A tryptophan on one of the target's helices marked this site, with a leucine beside it and charged side chains all around. The target was an ATP-binding cassette domain-containing protein from Ruminobacter, possibly just one domain of it.

Its sequence was: MNFNLLPGKVTLVTGCSGSGKSTLLSILCGLLRPDSGKVFYGGDSIYDLDGHGLALLRNAKFGIVPQKCLLMSSLTVRENVMLPALYAGKNEKKVADKCGDLLSCLDIGSLSGRYPGELSGGEMRRVCIARAMINEPEYIFADEPTNDLDENGKKRVLSLLRESAWLGAGVLIVSHDPYAVSYADIKYGMNGGRLL

The binder was a nanobody, numbered sequentially rather than by an antibody scheme, and it began as: QVQLQESGGGLVQPGGSLRLSCAASGRLSSFYAMSWFRQAPGKEREFVAVANWWGDSTFYADSVQGRFTVSRDDAKNTVYLQMNSLKPEDTAVYYCAIASSLKSTRNPDYWGQGTQVTVSA

Modelled complex:
């Protein structure tokens, strides 16, 4: 199949559980090598990079919200969100300021000093989304980003993903949630590992 | 409160260049994005370019891609728009805008007064 993620647009892939949505997302963002075919970033095949080179690409250029959100339990919310930017060598003061803005936009600013063990599933997901956005990635890959959220939380998350696209990011959402439909510019269905 | 002052507009021939500047006065605890919009007579205001928080992440409208370059100097609270290979259709009032949060990027919090750019033979 050929699939092109457009900068500045929100692309939604829908389908039933087991349709291949999460596998497609994992392949496109460099987390799962495909059995065949290639994934290109800037004209270069990303799976031709060694493991270190691919990890640098993901940290610098991709924001990834996996289906299972894992945070480092020894770090606070703030520390978890800041880590990718500090790893990239960005200015700590600017990283802290952007972290504060992201947590506020996701209505979790008060959780900044908490640890992952103190969070609900929905709070964990919002921290994971903030972490994915901290570096202003060129592409954002979000696997079921509205899971474990109430209506207000879903709207906040989807609105921020759309705002990131407005600023130039190519955003991929894989989801079965009908709330995501009105936030997408481009929509695909998926069944049996095929785009419809 | 932030105030924005654009400068550098003017009259130029097709194929020419201009560099717009926009200085922010006032103290912000954070900026999210500094951007340029334009409005031609009788048309709606349209996006031109944005320099995101880190300044090395930029995005352009299709109509200006490859011809215009946006940059920012955070030490001076200034955003620039280098406009090359200007065409008559680039004639417009150009506005600087600042979004202070990701949630306000499509409806920026602060706007400048605008500066006229006219491209004519």
């Amino acid at each position: 199949m050929n699939f092109n993620l457009l900068p500045g647009k929100v692309t939604l892939v829908t389908g039933c559980s087991g349709s291949g949505k999460s596998t497609l997302l994992s392949i496109l963002c460099g987390l799962l090598r495909p059995d065949s075919g290639k994934v290109f970033y800037g004209g270069d095949s990303i799976y031709d990079l060694d493991g270190h080179g691919l990890a640098l690409l993901r940290n610098a250029k991709f924001g990834i919200v996996p289906q299972k959100c894992l945070l480092m339990s020894s770090l606070t919310v703030r520390e978890n969100v800041m880590l990718p930017a500090l790893y990239a060598g960005k200015n700590e003061k600017k990283v802290a300021d952007k972290c504060g803005d992201l947590l506020s936009c996701l209505d979790i600013g008060s959780l900044s000093g908490r640890y992952p063990g103190e969070l609900s599933g929905g709070e964990m997901r919002r921290v994971c989304i903030a972490r994915a956005m901290i570096n202003e990635p060129e592409y954002i890959f979000a696997d079921e980003p509205t899971n474990d959220l109430d209506e207000n939380g879903k709207k906040r998350v989807l609105s921020l993903l759309r705002e990131s696209a407005w600023l130039g990011a190519g955003v991929l959402i894989v989801s079965h949630d009908p709330y995501a439909v009105s936030y997408a510019d481009i929509k695909y269905g998926m069944n049996g590992g095929r785009l419809l | 409160q932030v105030q924005l002052q654009e400068s550098g507009g003017g009259l130029v021939q097709p194929g020419g260049s201009l560099r717009l500047s926009c200085a922010a006065s006032g103290r912000l605890s954070s900026f999210y994005a500094m951007s340029w919009f334009r409005q031609a007579p009788g048309k709606e205001r349209e996006f031109v370019a944005v320099a995101n928080w880190w300044g090395d992440s930029t995005f352009y409208a299709d109509s200006v891609q490859g011809r215009f370059t946006v940059s920012r100097d955070d030490a001076k609270n200034t955003v620039y728009l280098q406009m090359n290979s200007l065409k008559p259709e680039d004639t417009a009032v150009y506005y600087c805008a600042i979004a202070s949060s990701l949630k306000s990027t499509r409806n920026p919090d602060y706007w400048g007064q605008g500066t006229q750019v006219t491209v004519s033979a």

Every structure and outcome here came from computation, and none from an assay.

That tryptophan was Trp166, and the binder's framework residue Phe47 rested against it. The neighbouring Leu167 met the binder's Tyr32, Val50 and Phe59. From CDR2, Trp53 and Trp54 lay along the target's Lys94 and Lys98, while CDR3 stretched from the target's Asp101 to Glu163. The starting design was the first to stand as the best design so far.

In trial 1, the D56R+S101G+R106F variant was expected to bind far more weakly than the starting design. No reliable pose emerged, so any explanation was inference. The binder's Ser101 had hydrogen-bonded to the target's Asp101, which a glycine side chain could not do. Arg56 put positive charge near the target's Lys90, and Phe106 replaced an arginine that had lain against Arg162, Glu163 and Trp166.

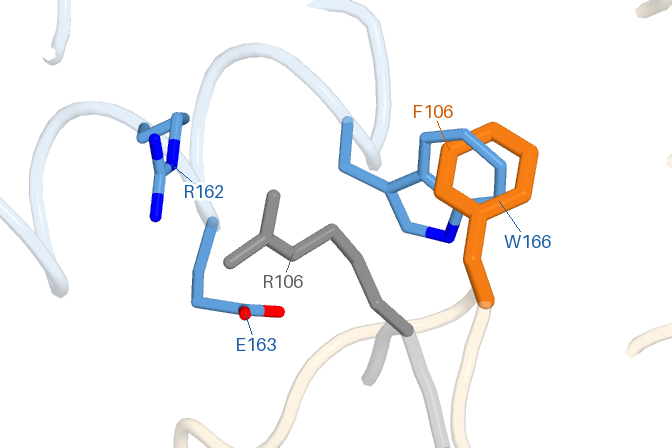
R106F is laid onto the earlier pose beside Arg162, Glu163 and Trp166, with the old side chain gray, the new one orange and target residues blue. Throughout, dashed lines are the polar contacts of just the one model drawn; the text follows the consensus of the predictions, so the two can differ.

In trial 2, the predicted binding of W53L+L102Y+R106K fell far short of the best design so far, again without a dependable pose. The binder's Leu102 had fitted against the target's Leu160 and Glu163, where tyrosine may have been too bulky. Leu53 offered less surface to Lys94, Asp97 and Lys98, while Lys106 kept the positive charge.

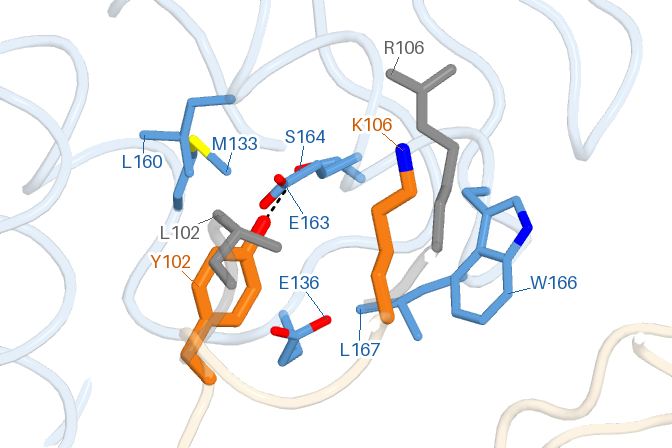
L102Y and R106K are shown near the target's Leu160, Glu163 and Trp166.

In trial 3, N52K+T105P+R106D was predicted to be highly detrimental, and the complex could not be placed with confidence. The binder's Thr105 had hydrogen-bonded to Glu163 and, through its backbone, to Trp166. Proline lacked both a hydroxyl and an amide hydrogen. Asp106 brought negative charge toward Glu163, and Lys52 replaced a compact asparagine bonded to the backbone of Leu167.

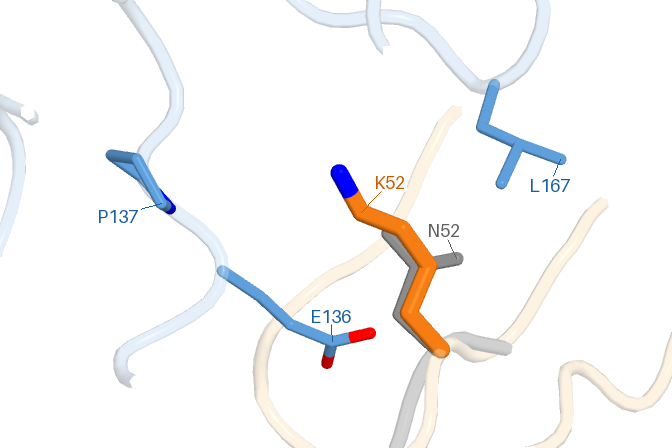
N52K is shown with the target's Glu136, Pro137 and Leu167.

In trial 4, with D56E+S100A+S104G, the computed affinity declined and the pose became uncertain. The contacts did not explain this. The binder's Asp56 and Ser100 had only grazed the target's Lys90 and Asp101, respectively, and Ser104 had made no lasting contact.

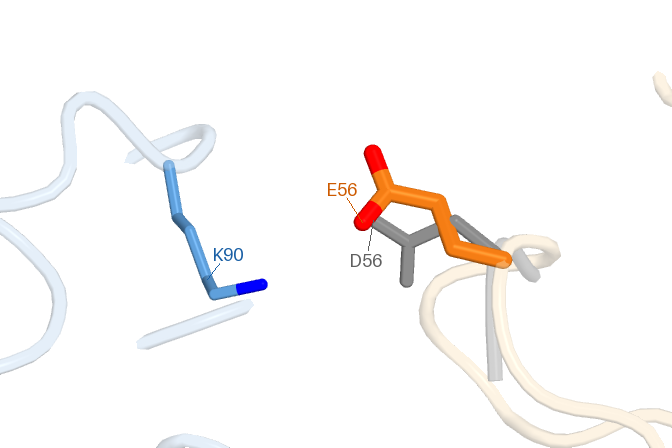
D56E is shown beside the target's Lys90.

In trial 5, one would have expected S30R+Y32E+S104P to bind much less tightly than the best design so far. In CDR1, Tyr32 had hydrogen-bonded to the target's Lys98 and leaned on Leu167, and glutamate removed that ring. With no trustworthy pose, this loss could not be separated from a larger residue at 30, near the target's Asp97, or a stiffer CDR3.

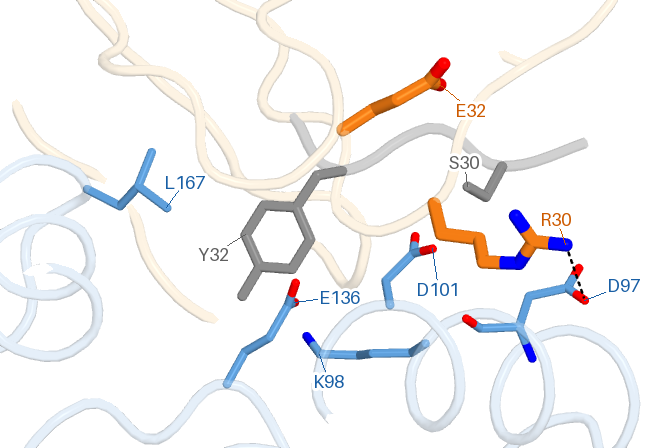
Y32E and S30R are shown near the target's Asp97, Lys98 and Leu167.

In trial 6, Y32G+F59Y+S101T underperformed the best design so far in predicted binding and gave no settled pose. The binder's Phe59 had covered the target's Pro7, Gly8, Leu167 and Gly168, a patch perhaps unsuited to an added hydroxyl. Gly32 surrendered the tyrosine side chain, and Thr101 added a branch next to the target's Asp101.

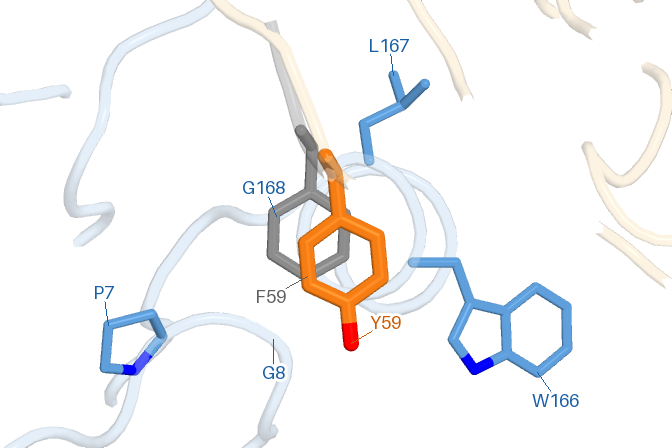
F59Y is shown against the target's Pro7, Gly8, Leu167 and Gly168.

In trial 7, D56R+T105P+R106D was modelled as very damaging to binding, with no credible pose. It shared two substitutions with trial 3, which cast suspicion on putting proline and aspartate where CDR3 met the target's Glu163 and Trp166. Repulsion between Arg56 and the target's Lys90 could also have contributed.

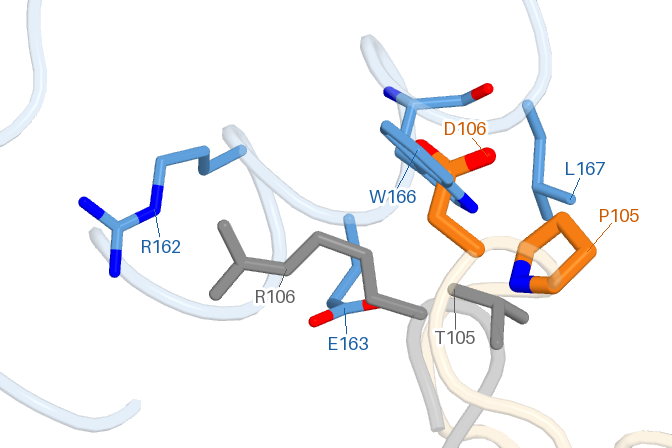
R106D and T105P are laid onto the earlier pose beside the target's Arg162, Glu163, Trp166 and Leu167.

In trial 8, with F59L+L102V+R106G, the predicted affinity held roughly steady, although the binder shifted. Leu59 and Gly106 made no stable contact, and Val102 moved onto the target's Trp166. The binder's Tyr32 let go of Lys98 and Leu167, while Ser30 gained contact with Lys98 and hydrogen bonds to Asp101, perhaps in compensation. The starting design remained the best design so far.

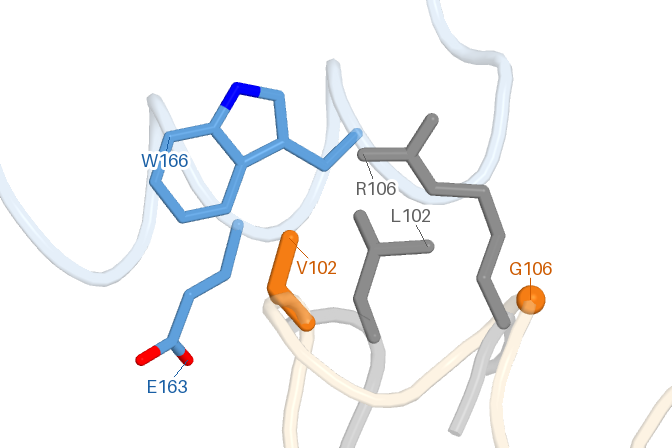
L102V and R106G are shown near the target's Glu163 and Trp166, with the old binder laid onto the new pose.

In trial 9, the S101N+S104A+R106Y variant was expected to bind far more weakly, and its placement was unreliable. Asparagine may have been too long to reproduce the serine's hydrogen bond to the target's Asp101. As in trial 1, a change at binder position 101 accompanied an aromatic ring at 106, so neither could be blamed alone.

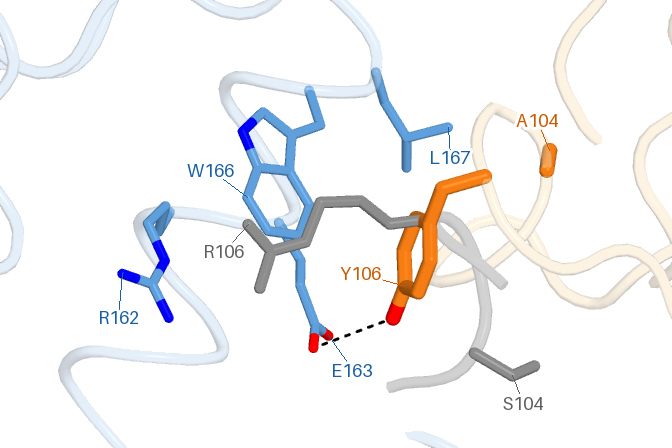
R106Y and S104A are shown near the target's Arg162, Glu163, Trp166 and Leu167.

In trial 10, L102V+K103S+R106G far outperformed the best design so far in predicted binding. The binder's Val102 kept the backbone hydrogen bond to Asp101 and nestled against the target's Leu102 and Leu160, a hydrophobic spot suited to a compact side chain. Gly106 kept its backbone bond to Glu163 and removed a positive charge near Arg162. Ser103 only brushed the target, where lysine had rested on Cys105.

The gain came even though the binder's Tyr32 lost its bond to Lys98 and its contact with Leu167, and Trp53 lost a bond to the Lys94 backbone. Trial 8 had shared two of these substitutions, so keeping Phe59, introducing Ser103, or both apparently mattered. All three substitutions were carried forward.

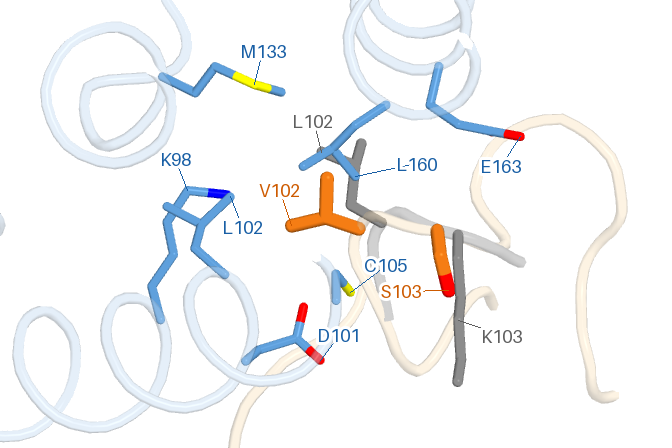
L102V and K103S are shown among the target's Asp101, Leu102, Cys105, Leu160 and Glu163.

In trial 11, V102F+S104D+T105L was predicted to be strongly detrimental to this new design, leaving no convincing pose. Phenylalanine may have overfilled the valine's place against the target's Leu102 and Leu160, echoing the tyrosine in trial 2. Asp104 put an acid near the target's Glu163, and Leu105 replaced a threonine that had touched Trp166 and Leu167.

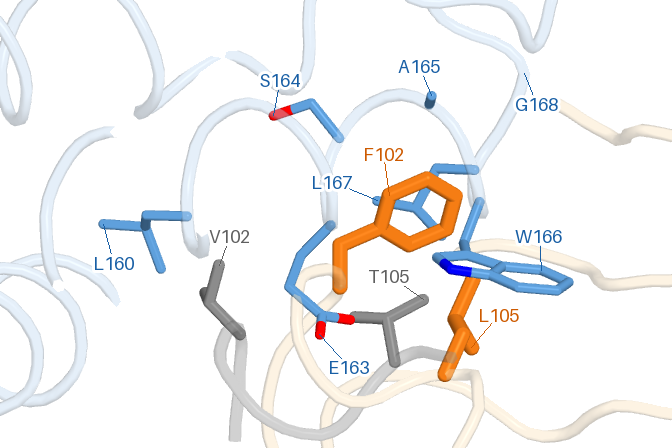
V102F and T105L are laid onto the earlier pose near the target's Leu160, Glu163, Trp166 and Leu167.

In trial 12, with N52K+D56R+V102I, the modelled affinity dropped sharply and no firm pose was found. In the best design so far, the binder's Asn52 hydrogen-bonded to Glu136 and Asp56 formed a salt bridge with Lys90. Arginine presumably turned that attraction into repulsion, and lysine may have been too long at 52. The effect of the slightly larger Ile102 stayed unresolved.

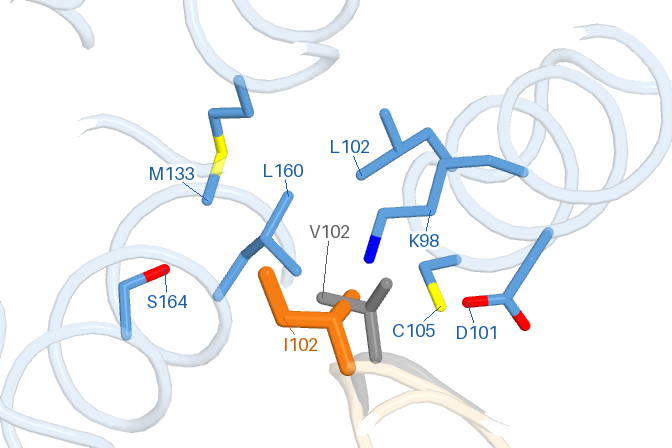
V102I is shown near the target's Asp101, Leu102, Cys105 and Leu160.

In trial 13, one would have expected W54Q+F59N+S103I to bind much more weakly, and its pose was doubtful. The binder's Trp54 had spread across the target's Lys90, Lys94, Val95, Lys98 and Glu136 while hydrogen-bonding to the Ile134 backbone. Glutamine could hardly match that surface, and Asn59 removed another aromatic ring, from the Pro7 and Leu167 patch. Ile103 enlarged a residue with little contact.

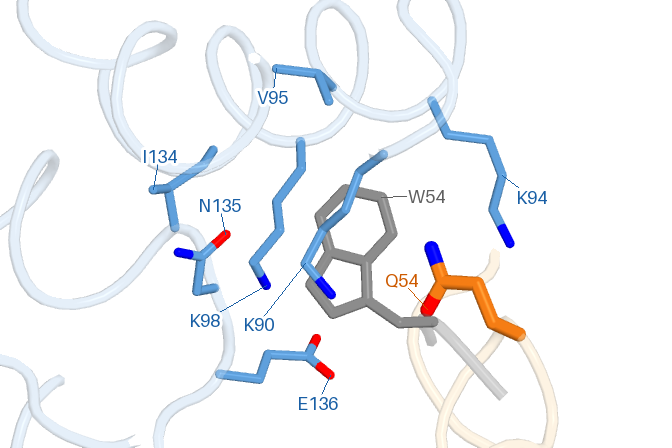
W54Q is laid onto the earlier pose among the target's Lys90, Lys94, Val95, Lys98, Ile134 and Glu136.

In trial 14, the computed binding of F59N+S101G+V102L trailed far behind the best design so far, with no secure pose. Leucine at binder position 102 had been compatible with a pose in the starting design. Suspicion therefore fell more on losing the Phe59 ring and the Ser101 hydroxyl that engaged the target's Asp101.

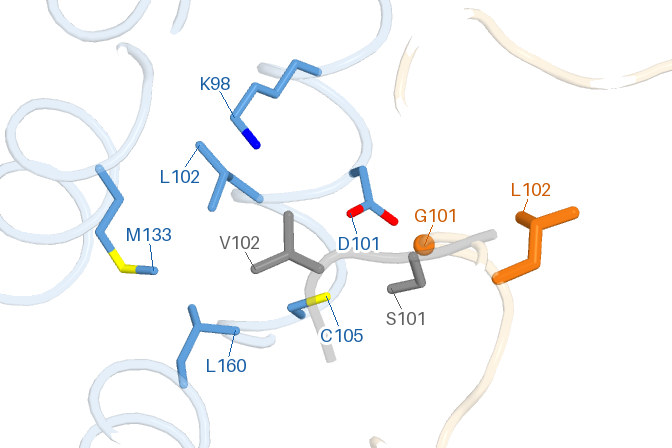
V102L and S101G are laid onto the earlier pose near the target's Asp101, Leu102, Cys105 and Leu160.

In trial 15, D56E+S101T+S104A was predicted to harm binding severely, and the pose was lost despite the mild chemistry. Glu56 kept the charge that paired with the target's Lys90, Thr101 kept a hydroxyl for Asp101, and Ser104 had scarcely reached Glu163. Exact length and shape may have mattered, but the contacts offered no clear explanation.

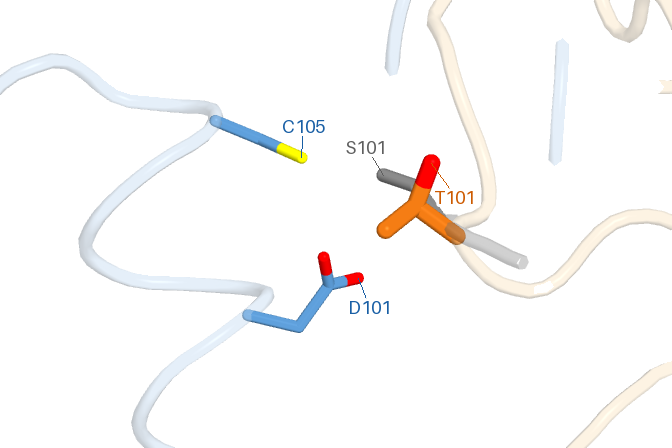
S101T is shown beside the target's Asp101 and Cys105.

In trial 16, with W53S+T105F+G106R, the predicted affinity improved. The binder's Phe105 lay against Glu163, Trp166 and Leu167 and added a backbone hydrogen bond to Trp166, plausibly a good match of ring to hydrophobic surface. Ser53 gave up the tryptophan's contacts with Lys94 and Lys98 but gained a side-chain hydrogen bond to Glu136.

The restored Arg106 rested on Glu163 and Trp166 despite the nearby Arg162, so that like charge was evidently tolerable. Elsewhere, the binder's Ser30 reached Lys94, Phe31 reached Asp97, and Val102 reached Cys105. No substitution could take sole credit, and all three were kept.

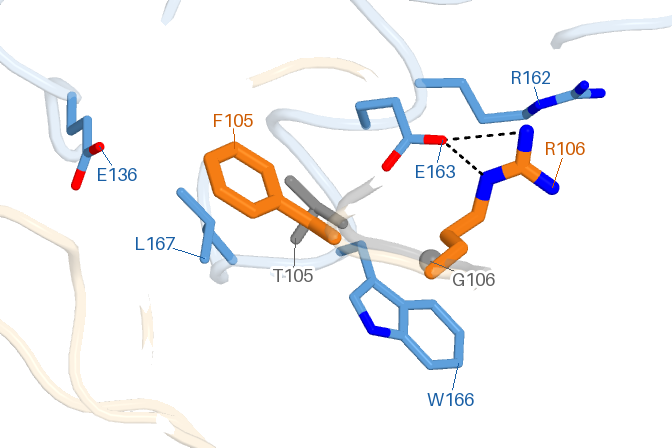
T105F and G106R are shown with the target's Arg162, Glu163, Trp166 and Leu167.

That variant was the best overall, with a confidently modelled interface and far better predicted binding than the start. Its net change was W53S+L102V+K103S+T105F.

Its sequence was: QVQLQESGGGLVQPGGSLRLSCAASGRLSSFYAMSWFRQAPGKEREFVAVANSWGDSTFYADSVQGRFTVSRDDAKNTVYLQMNSLKPEDTAVYYCAIASSVSSFRNPDYWGQGTQVTVSA

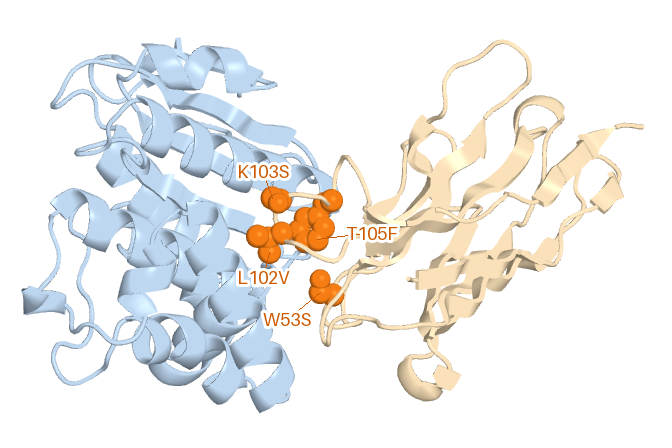
The final complex is shown with the target pale blue, the binder pale orange and the side chains that differ from the start as orange spheres.

So what did this target want? The predictions favored hydrophobic cover for its Trp166 and Leu167, supplied by the binder's Phe37, Phe47, Val50, Phe59 and Phe105. They favored a broad tryptophan at binder position 54, across the lysine-rich helix, and a compact valine at 102, against the target's Leu102, Cys105 and Leu160. Short polar side chains served the charged residues: Asn52 and Ser53 for the target's Glu136, Asp56 for Lys90, and Ser101 for Asp101. The binder's backbone at 105 and 106 bonded to Glu163, with arginine or glycine workable at 106 and a small serine at 103.

The predictions went against variants with positive charge at binder positions 52 or 56, aromatic bulk at 102, proline at 105, or an acid or aromatic ring at 106. Replacing Trp54, Phe59 or Ser101 never accompanied a gain. Because substitutions always came in groups, these remained inferred preferences rather than rules for single residues.